# Mutations in a nanobody designed against an Hpt domain-containing protein

The starting design is a 124-residue nanobody (VHH) modelled against the helices of an Hpt domain-containing protein from an Actinomycetes bacterium. All structures and binding outcomes here are computed predictions, and none comes from an experiment.

Target sequence: MFIAQNKNATGGGDGAGPLENDLGPEVYRELLTDFLSHLTSQLAAIKDAAATGDVPAARRMAHQIKGTALSFGAVHLDELADRLLRLDPDEGELLRLCAGDVEEEVGQLQAD

Starting nanobody sequence: QVQLQESGGGLVQAGGSLRLSCAASEHISDNYTMGWFRQAPGKEREFVAAIMLFFGYSYYADSVKGRFTISRDNAKRTQYLQMSSLKPEDTAVYYCAALEGAYGGRTPEEWDYWGQGTQVTVSS

The predicted pose of the binder on its target:
């Protein structure tokens, strides 16, 4: 769905970002749906990593998220992925806290 | 650093086919977009085709749509540009390009890594 919005609200200047402008709204919606579906799996993996203190597993998912988040204007998700990427392997407590923030953000993105 | 090397260029008659390859110096993760640009003498480098590896989605310049196909092998180290129904105006140096990101755009300035190019010449 196209909605004209205030400039700078999502990855573009006039309510559509570069990805949508170059590929068209139908393809963009397909890729967005796929992106959101991948986020469900990535979140599950991050939560599993948090439950076991597996910082390397969380960092692998965070790297994958950073590859896609900004293409869809998910700036806060990109920032959360950066936090995960900065964790040392012995920071399981911080991993659990960041995983909660990621879960909240993914929930917001999927609610549209 | 990712290094890219093109191969498969050459001379081909109009209407013919040619397959270009782009080998990467290291494994390219699905976080990348891979693409091809071309440059004819006296012209600026122009977009040809790209594949967004995360999505497996390809997009093309209008001038090559339906004639060219970009793909990758399962080892994710080599990308291909299959060119069919070639025309003399397809004559150019073809460059492989890559960037880390789900979408690479269509302008050369958005792409981080470049090969050295391979010549494609299409004769009448």
């Amino acid at each position: 769905m196209f909605i004209a919005q205030n400039k700078n609200a999502t990855g573009g200047g006039d309510g559509a970002g570069p990805l949508e402008n170059d590929l068209g709204p139908e393809v963009y919606r397909e890729l967005l749906t796929d992106f959101l579906s991948h986020l469900t799996s990535q979140l599950a993996a991050i939560k599993d990593a948090a439950a076991t203190g597996d910082v390397p597993a969380a960092r692998r998912m965070a790297h994958q998220i950073k590859g896609t988040a900004l293409s869809f204007g998910a700036v806060h998700l990109d920032e959360l992925a950066d936090r995960l990427l900065r964790l040392d392997p012995d920071e399981g407590e911080l991993l659990r806290l960041c995983a909660g923030d990621v879960e909240e953000e993914v929930g917001q993105l999927q609610a549209d | 650093q990712v290094q890219l090397q093109e191969s498969g260029g050459g001379l081909v008659q109009a209407g013919g086919s040619l397959r270009l390859s782009c080998a990467a110096s290291e494994h390219i993760s699905d976080n990348y977009t891979m693409g091809w640009f071309r440059q004819a003498p006296g012209k600026e480098r122009e977009f040809v085709a790209a594949i967004m590896l995360f999505f497996g989605y390809s997009y093309y310049a209008d001038s090559v749509k339906g004639r060219f196909t970009i793909s990758r092998d399962n080892a994710k180290r080599t990308q291909y540009l299959q060119m069919s129904s070639l025309k003399p105006e397809d004559t150019a140096v073809y460059y492989c390009a890559a960037l880390e990101g789900a979408y690479g755009g269509r302008t050369p300035e958005e792409w981080d890594y470049w090969g050295q190019g391979t010549q494609v010449t299409v004769s009448s």

Numbering is sequential along each chain and follows no antibody scheme. In the nanobody's CDR1, Asn31 hydrogen-bonds to target His63. In CDR2, Met52, Tyr57 and Tyr59 cover a hydrophobic patch of target Leu23, Val27 and Leu31, with Phe54 and Phe55 alongside. In CDR3, Glu100 hydrogen-bonds to target His63, Ala102 to the backbone of Gly67, and Tyr103 to Asp22. Every mutation below is in the nanobody, and each design is made from and compared with the best design so far.

## F54Q and Y103R

With F54Q and Y103R, predicted affinity is lower. Phe54 originally rests against target His38, Gln64 and Thr68, while Tyr103 lies against Leu19 and Asp22. The variant cannot be placed reliably on the target, so its contacts are unknown. Losing both aromatic rings may cost packing, but their contributions cannot be separated.

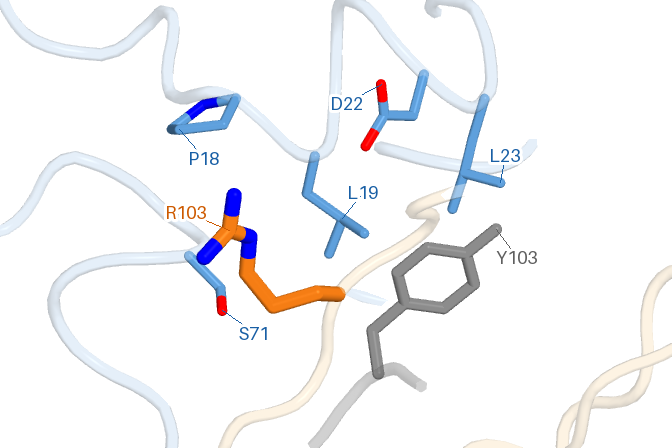
Y103R near target Leu19, Asp22 and Leu23, with the old side chain gray, the new one orange and target residues blue, as in all close-ups. In every panel, a dashed line is a polar contact in that particular model; only those that persist from model to model count as bonds in the text.

## G101S and Y103R

Combining G101S with Y103R weakens the modelled interaction. Gly101 in CDR3 only grazes target Gly67 beforehand, and no dependable binding geometry emerges afterwards. Arginine might seem a natural partner for target Asp22, but this design offers no evidence for that pairing. Serine may also restrict the loop where glycine leaves it flexible.

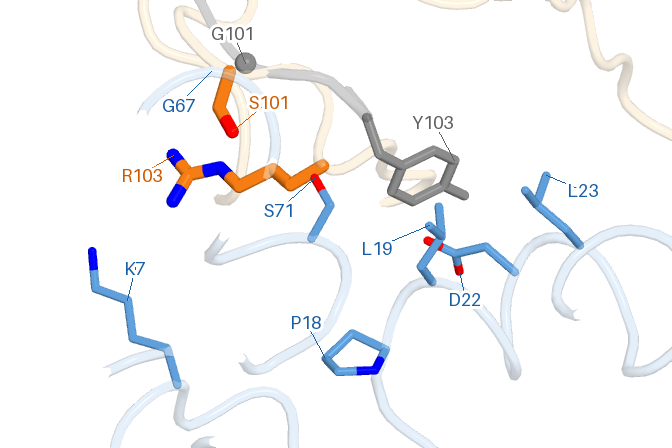
G101S and Y103R with target Leu19, Asp22, Gly67 and Ser71.

## A102L and Y103K

A102L and Y103K together are predicted to be tolerated, with no clear gain. Leu102 keeps alanine's contact with target Thr68, and its backbone hydrogen-bonds to Ser71 instead of Gly67. Lys103 only brushes target Leu19 and Asp22, losing tyrosine's hydrogen bond. Elsewhere in the nanobody, Met52 gains contact with target Leu23, Asn31 loses its bonds to His63, and Glu110 approaches the like-charged Asp22. These changes may roughly cancel.

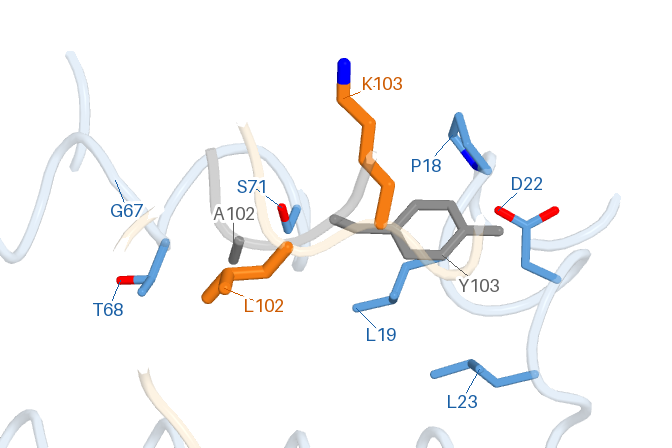
A102L and Y103K with target Leu19, Asp22, Gly67, Thr68 and Ser71.

## F54W and F55L

The pair F54W and F55L is predicted to be severely damaging. It enlarges the ring beside target His38, Gln64 and Thr68 and removes the ring against Leu31, Asp34 and Phe72. The resulting pose is too uncertain to interpret. Both new residues are hydrophobic, which suggests that hydrophobicity alone is not enough here.

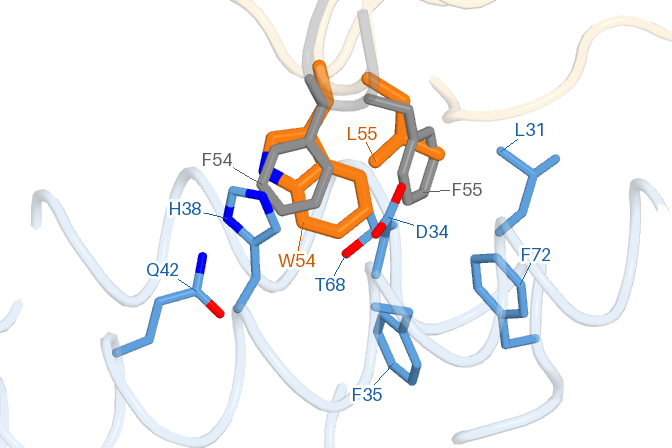
F54W and F55L with target Leu31, Asp34, His38 and Phe72.

## F55N

F55N is predicted to stabilize the complex, and the variant becomes the best design so far. Phe55 lies against target Leu31, Asp34 and Phe72, but its ring cannot hydrogen-bond to a carboxylate. Asn55 does form a hydrogen bond with Asp34. The neighbouring Phe54 gains contact with target Asp34 and Phe72, and nanobody Arg106 reaches Asp22, although Asn31 loses a hydrogen bond to His63. The smaller amide probably satisfies the target's acid while leaving room for Phe54 to take over the aromatic contact.

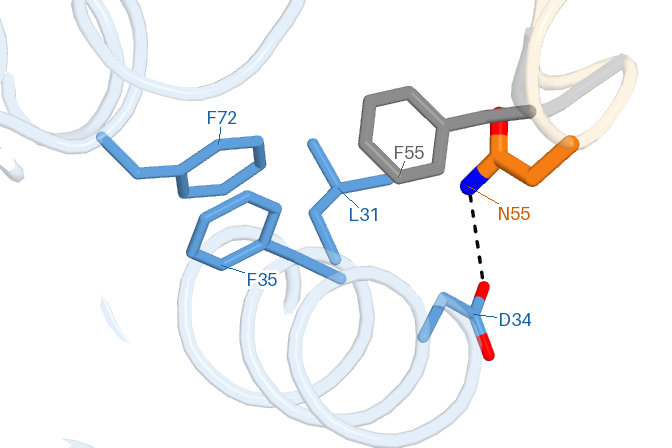
F55N with target Leu31, Asp34, Phe35 and Phe72.

## L99I and E100N

Adding L99I and E100N makes the modelled interaction stronger, and both are carried forward with F55N. Neither leucine nor isoleucine at CDR3 position 99 contacts the target consistently. Glu100 by now only skims target His63, and Asn100 skims His63 and Gly67. These small differences do not explain the gain. A change in loop shape or the removal of a negative charge could contribute, but neither mutation is tested alone.

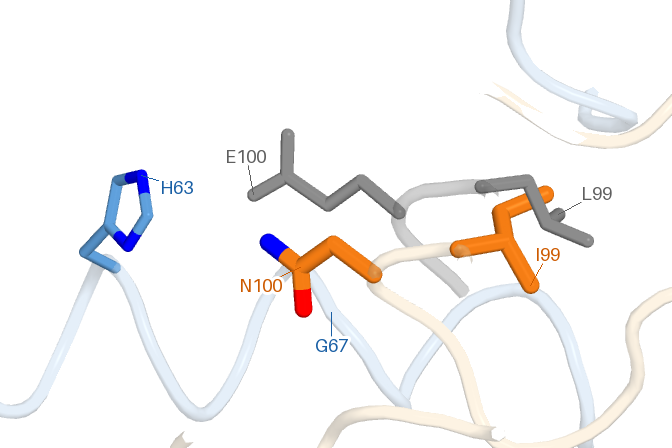
L99I and E100N with target His63 and Gly67.

## Y57I

Predicted affinity is much lower with Y57I. Tyr57 in CDR2 spans target Leu23, Val27 and Leu31, whereas the isoleucine variant finds no well-defined position on the target. This single mutation shows that the tyrosine matters in the model. Its long, flat side chain probably covers the patch in a way that a short, branched one cannot.

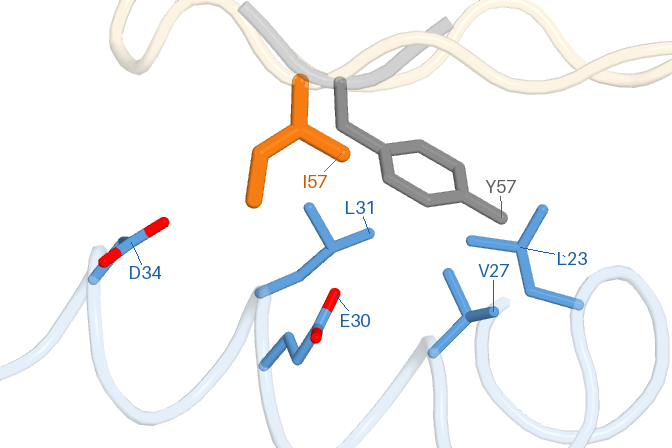
Y57I with target Leu23, Val27 and Leu31.

## G101E

The predicted effect of G101E is negative. In the best design so far, Gly101 forms a backbone-to-backbone hydrogen bond with target Gly67. Glu101 loses this bond and retains only a glancing contact. Nanobody Asn31 gains a bond to the backbone of target His63, and Tyr103 gains contact with Leu23, but these do not compensate. A side chain at position 101 may hinder the loop's close approach to the helix.

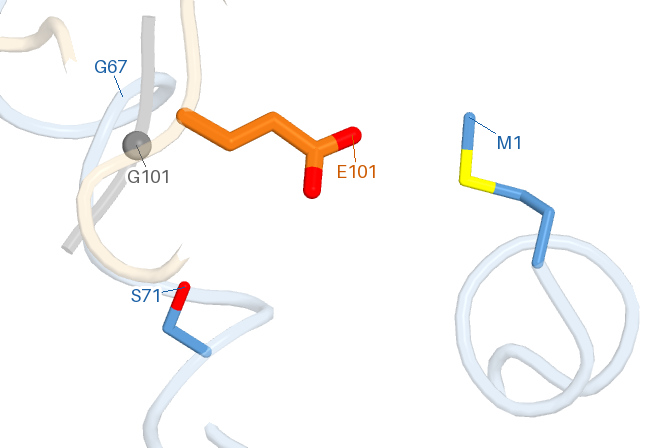
G101E with target Gly67 and Ser71.

## W111L and D112I

W111L and D112I are predicted to destabilize the complex greatly. Neither Trp111 nor Asp112, near the end of CDR3, has a persistent target contact, so no direct interaction accounts for the loss. The variant's placement is unreliable. One possibility is that the original residues support the loop's conformation.

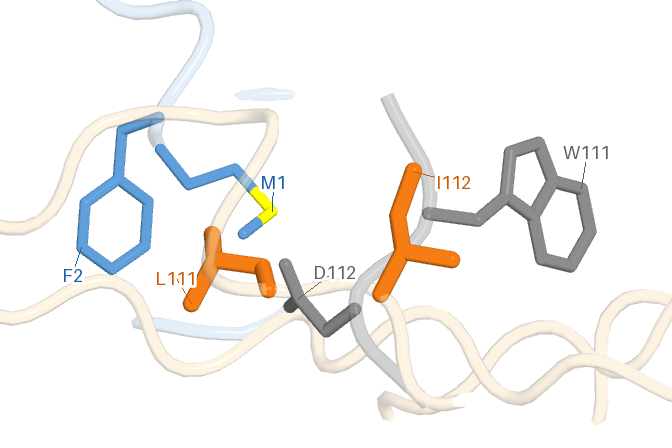
W111L and D112I, laid onto the earlier design's pose, with target Met1 and Phe2.

## G101P and W111E

With G101P and W111E, the modelled interaction gets much weaker, and no credible pose remains. Proline restricts the backbone and lacks an amide hydrogen, either of which could disturb the bond between Gly101 and target Gly67. Glutamate puts a charge in place of Trp111, which has no lasting target contact but may brace the loop. Either mutation could be responsible.

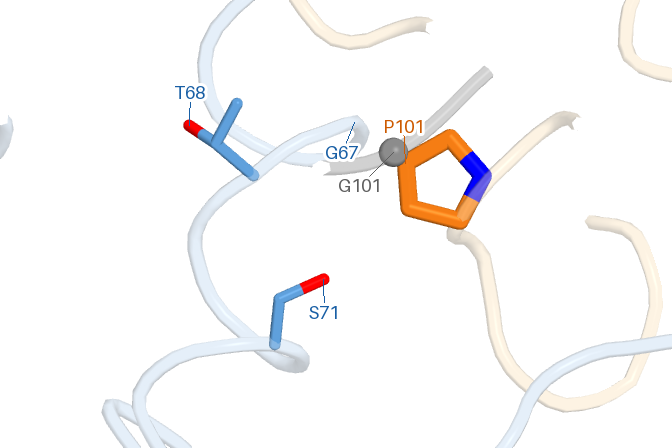
G101P, laid onto the earlier design's pose, with target Gly67, Thr68 and Ser71.

## Y103W and E109Q

Y103W with E109Q has a strongly negative predicted effect. Trp103 preserves tyrosine's hydrogen bond to target Asp22 and its contact with Leu19, trading Pro18 for Leu23. Position 109 makes no regular contact in either form. However, nanobody Arg106 loses its salt bridge to Asp22, and Tyr59 loses Leu23. The larger ring may displace its neighbours, although other designs give up these contacts at no net cost, so the explanation is incomplete.

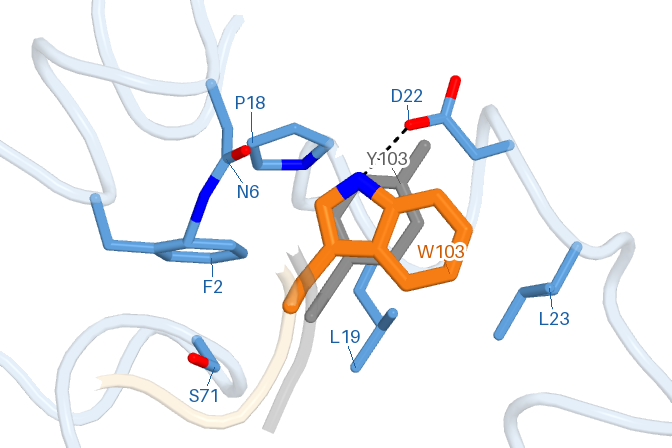
Y103W with target Pro18, Leu19, Asp22 and Leu23.

## F54M and N55W

Predicted affinity falls with F54M and N55W, and the nanobody shifts on the target. Phe54 sits against target Asp34, Phe35 and Phe72, whereas Met54 meets Thr68 instead. Trp55 reaches target Leu19, Leu31 and Phe72 but gives up asparagine's hydrogen bond to Asp34. Nanobody Met52 moves from target Leu31 to Leu23. The new hydrophobic contacts apparently do not replace the earlier pairing of a ring with a small polar neighbour.

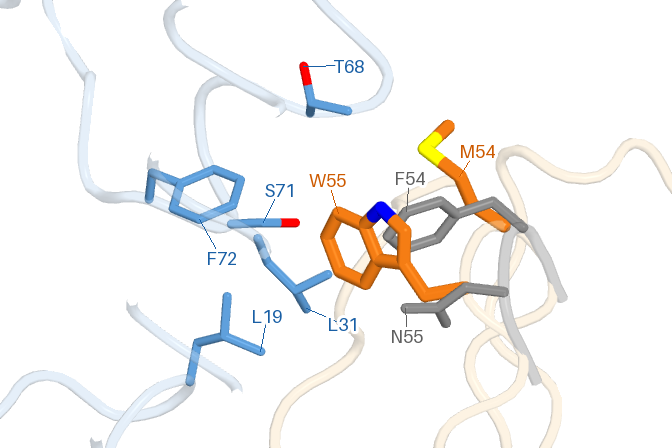
F54M and N55W, with the old binder laid onto the new pose, near target Leu19, Leu31, Thr68 and Phe72.

## Y57G and R106I

Together, Y57G and R106I are predicted to be highly damaging. Glycine removes the side chain covering target Leu23, Val27 and Leu31, and isoleucine cannot reproduce the salt bridge from Arg106 to target Asp22. The model gives no trustworthy arrangement of the complex. Given the Y57I result, losing the tyrosine could be enough to explain this.

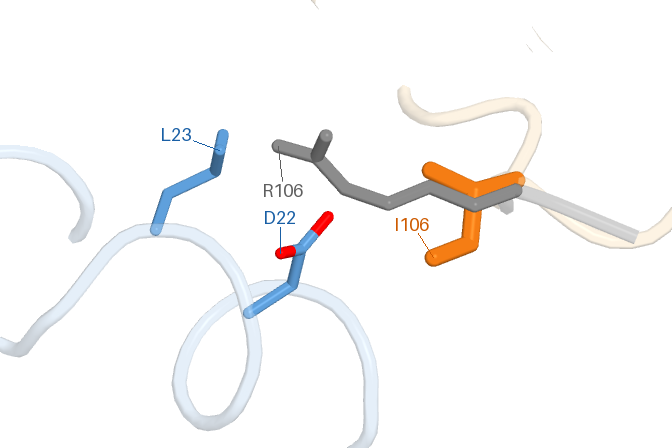
R106I, laid onto the earlier design's pose, with target Asp22 and Leu23.

## Y103R and R106T

Y103R and R106T leave predicted affinity about the same and are not kept. The pose shifts, Arg103 only lightly meets target Leu19 and Ser71, and Thr106 has no stable contact. Both the tyrosine hydrogen bond and the arginine salt bridge to target Asp22 disappear, while nanobody Phe54 gains Thr68 and Ala102 loses it. Those side-chain bonds to Asp22 therefore seem dispensable, perhaps because water competes for them.

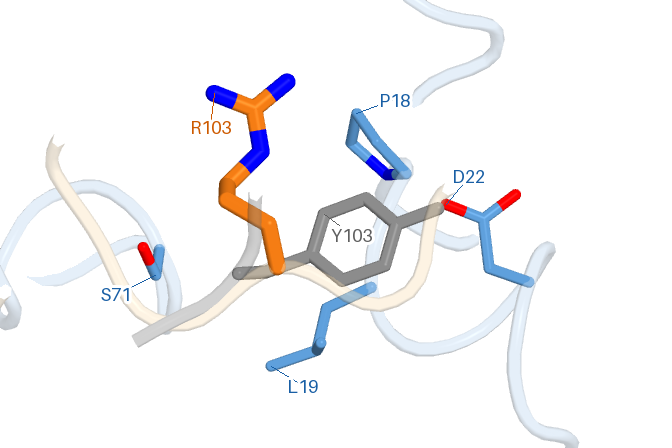
Y103R with target Leu19, Asp22 and Ser71.

## N31D

N31D is predicted to be neutral, so Asn31 stays. At this stage the CDR1 asparagine rests against target Gln64, and aspartate extends that contact to Gly67 and Thr68. The two side chains are similar in size, and the added charge finds no salt-bridge partner, which may be why broader contact brings no benefit.

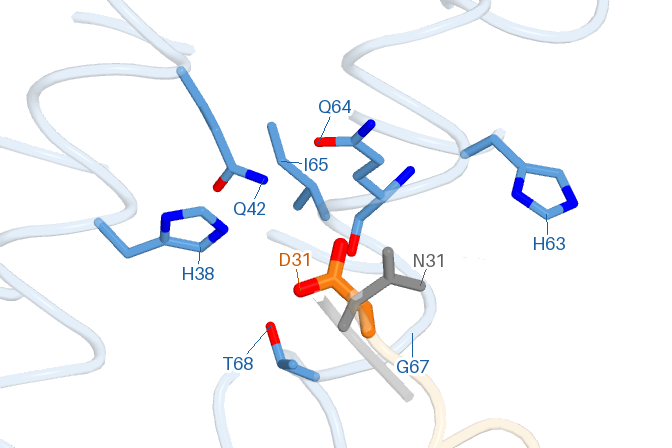
N31D with target Gln64, Gly67 and Thr68.

## Y103H and R106N

Y103H with R106N is predicted to be advantageous, giving a new best design so far. His103 makes only slight contact with target Leu19 and Asn106 has no consistent partner, so the side-chain bonds to Asp22 are again lost. In the shifted pose, the backbone of nanobody Gly105 hydrogen-bonds to Asp22 instead. The smaller side chains may allow the loop to settle there, despite nanobody Glu110 coming near the same acid and Tyr59 and Ala102 losing contacts. The gain belongs to the pair, as neither mutation is isolated.

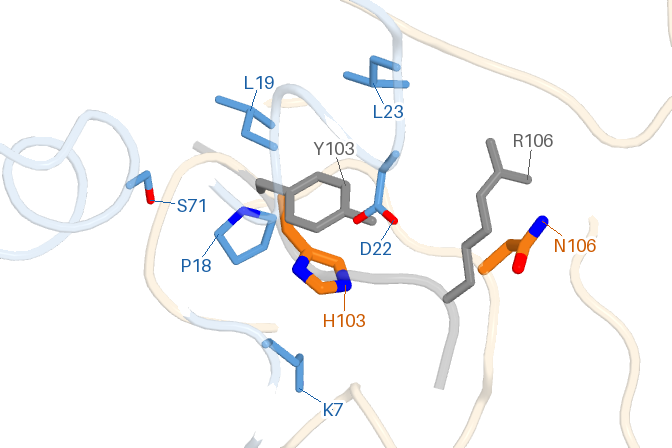
Y103H and R106N with target Pro18, Leu19, Asp22 and Leu23.

## G101Y

G101Y makes the modelled interaction far weaker. Gly101 now lies in light contact with target Gly67 and Ser71, and with tyrosine there the nanobody has no convincing pose. A large ring probably does not fit between loop and helix, in keeping with the poorer predictions for every other design that replaces this glycine.

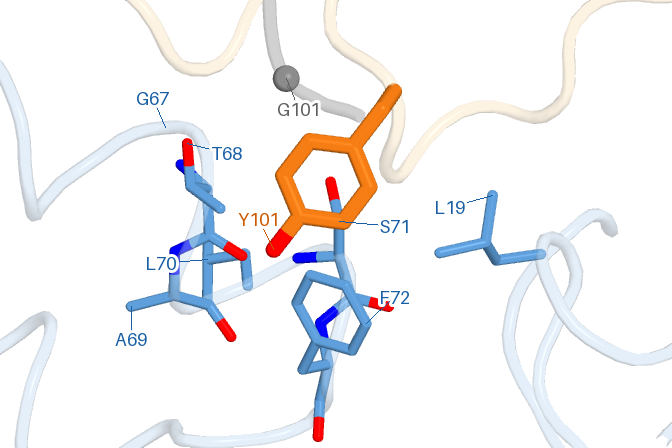
G101Y, laid onto the earlier design's pose, with target Gly67, Thr68, Ser71 and Phe72.

## The resulting design and what the target favors

The best design overall carries F55N, L99I, E100N, Y103H and R106N. Its predicted binding is far stronger than that of the starting design, although confidence in the modelled interface is only moderate.

Final nanobody sequence: QVQLQESGGGLVQAGGSLRLSCAASEHISDNYTMGWFRQAPGKEREFVAAIMLFNGYSYYADSVKGRFTISRDNAKRTQYLQMSSLKPEDTAVYYCAAINGAHGGNTPEEWDYWGQGTQVTVSS

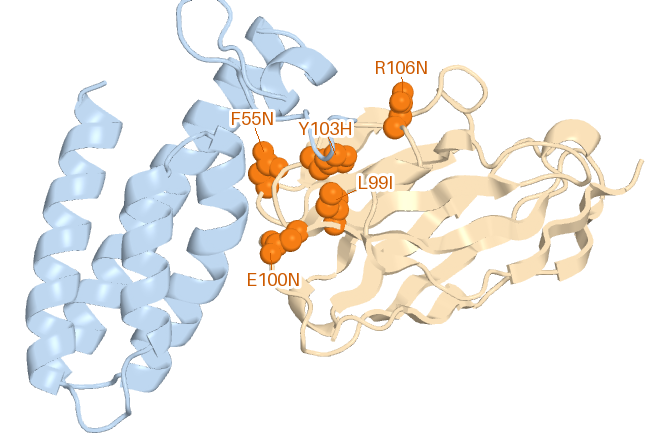
The whole final complex, with the target pale blue, the nanobody pale orange and side chains that differ from the start as orange spheres.

The predictions favor an interface carried largely by CDR2. Nanobody Tyr57 supplies a broad ring over target Val27 and Leu31, supported by Met52. Phe54 lies against target Asp34, Phe35, His38 and Phe72, and every design replacing it fares worse, though always with a second mutation. Position 55 does best with a small polar side chain that hydrogen-bonds to target Asp34.

In CDR3, the predictions favor close backbone contact: glycine at 101, Ala102 bonding to target Ser71 beside Phe72, and Gly105 bonding to Asp22. Ile99 with Asn100, and His103 with Asn106, are favored as pairs. A salt bridge to Asp22 is not required, and the nearby like charge of nanobody Glu110 remains an untested liability. The predictions argue against adding a side chain at 101, shrinking Tyr57, or replacing Phe54 and Asn55 with other hydrophobic residues. They also advise caution with Trp111, since both designs that replace it fare far worse even though it has no sustained contact with the target.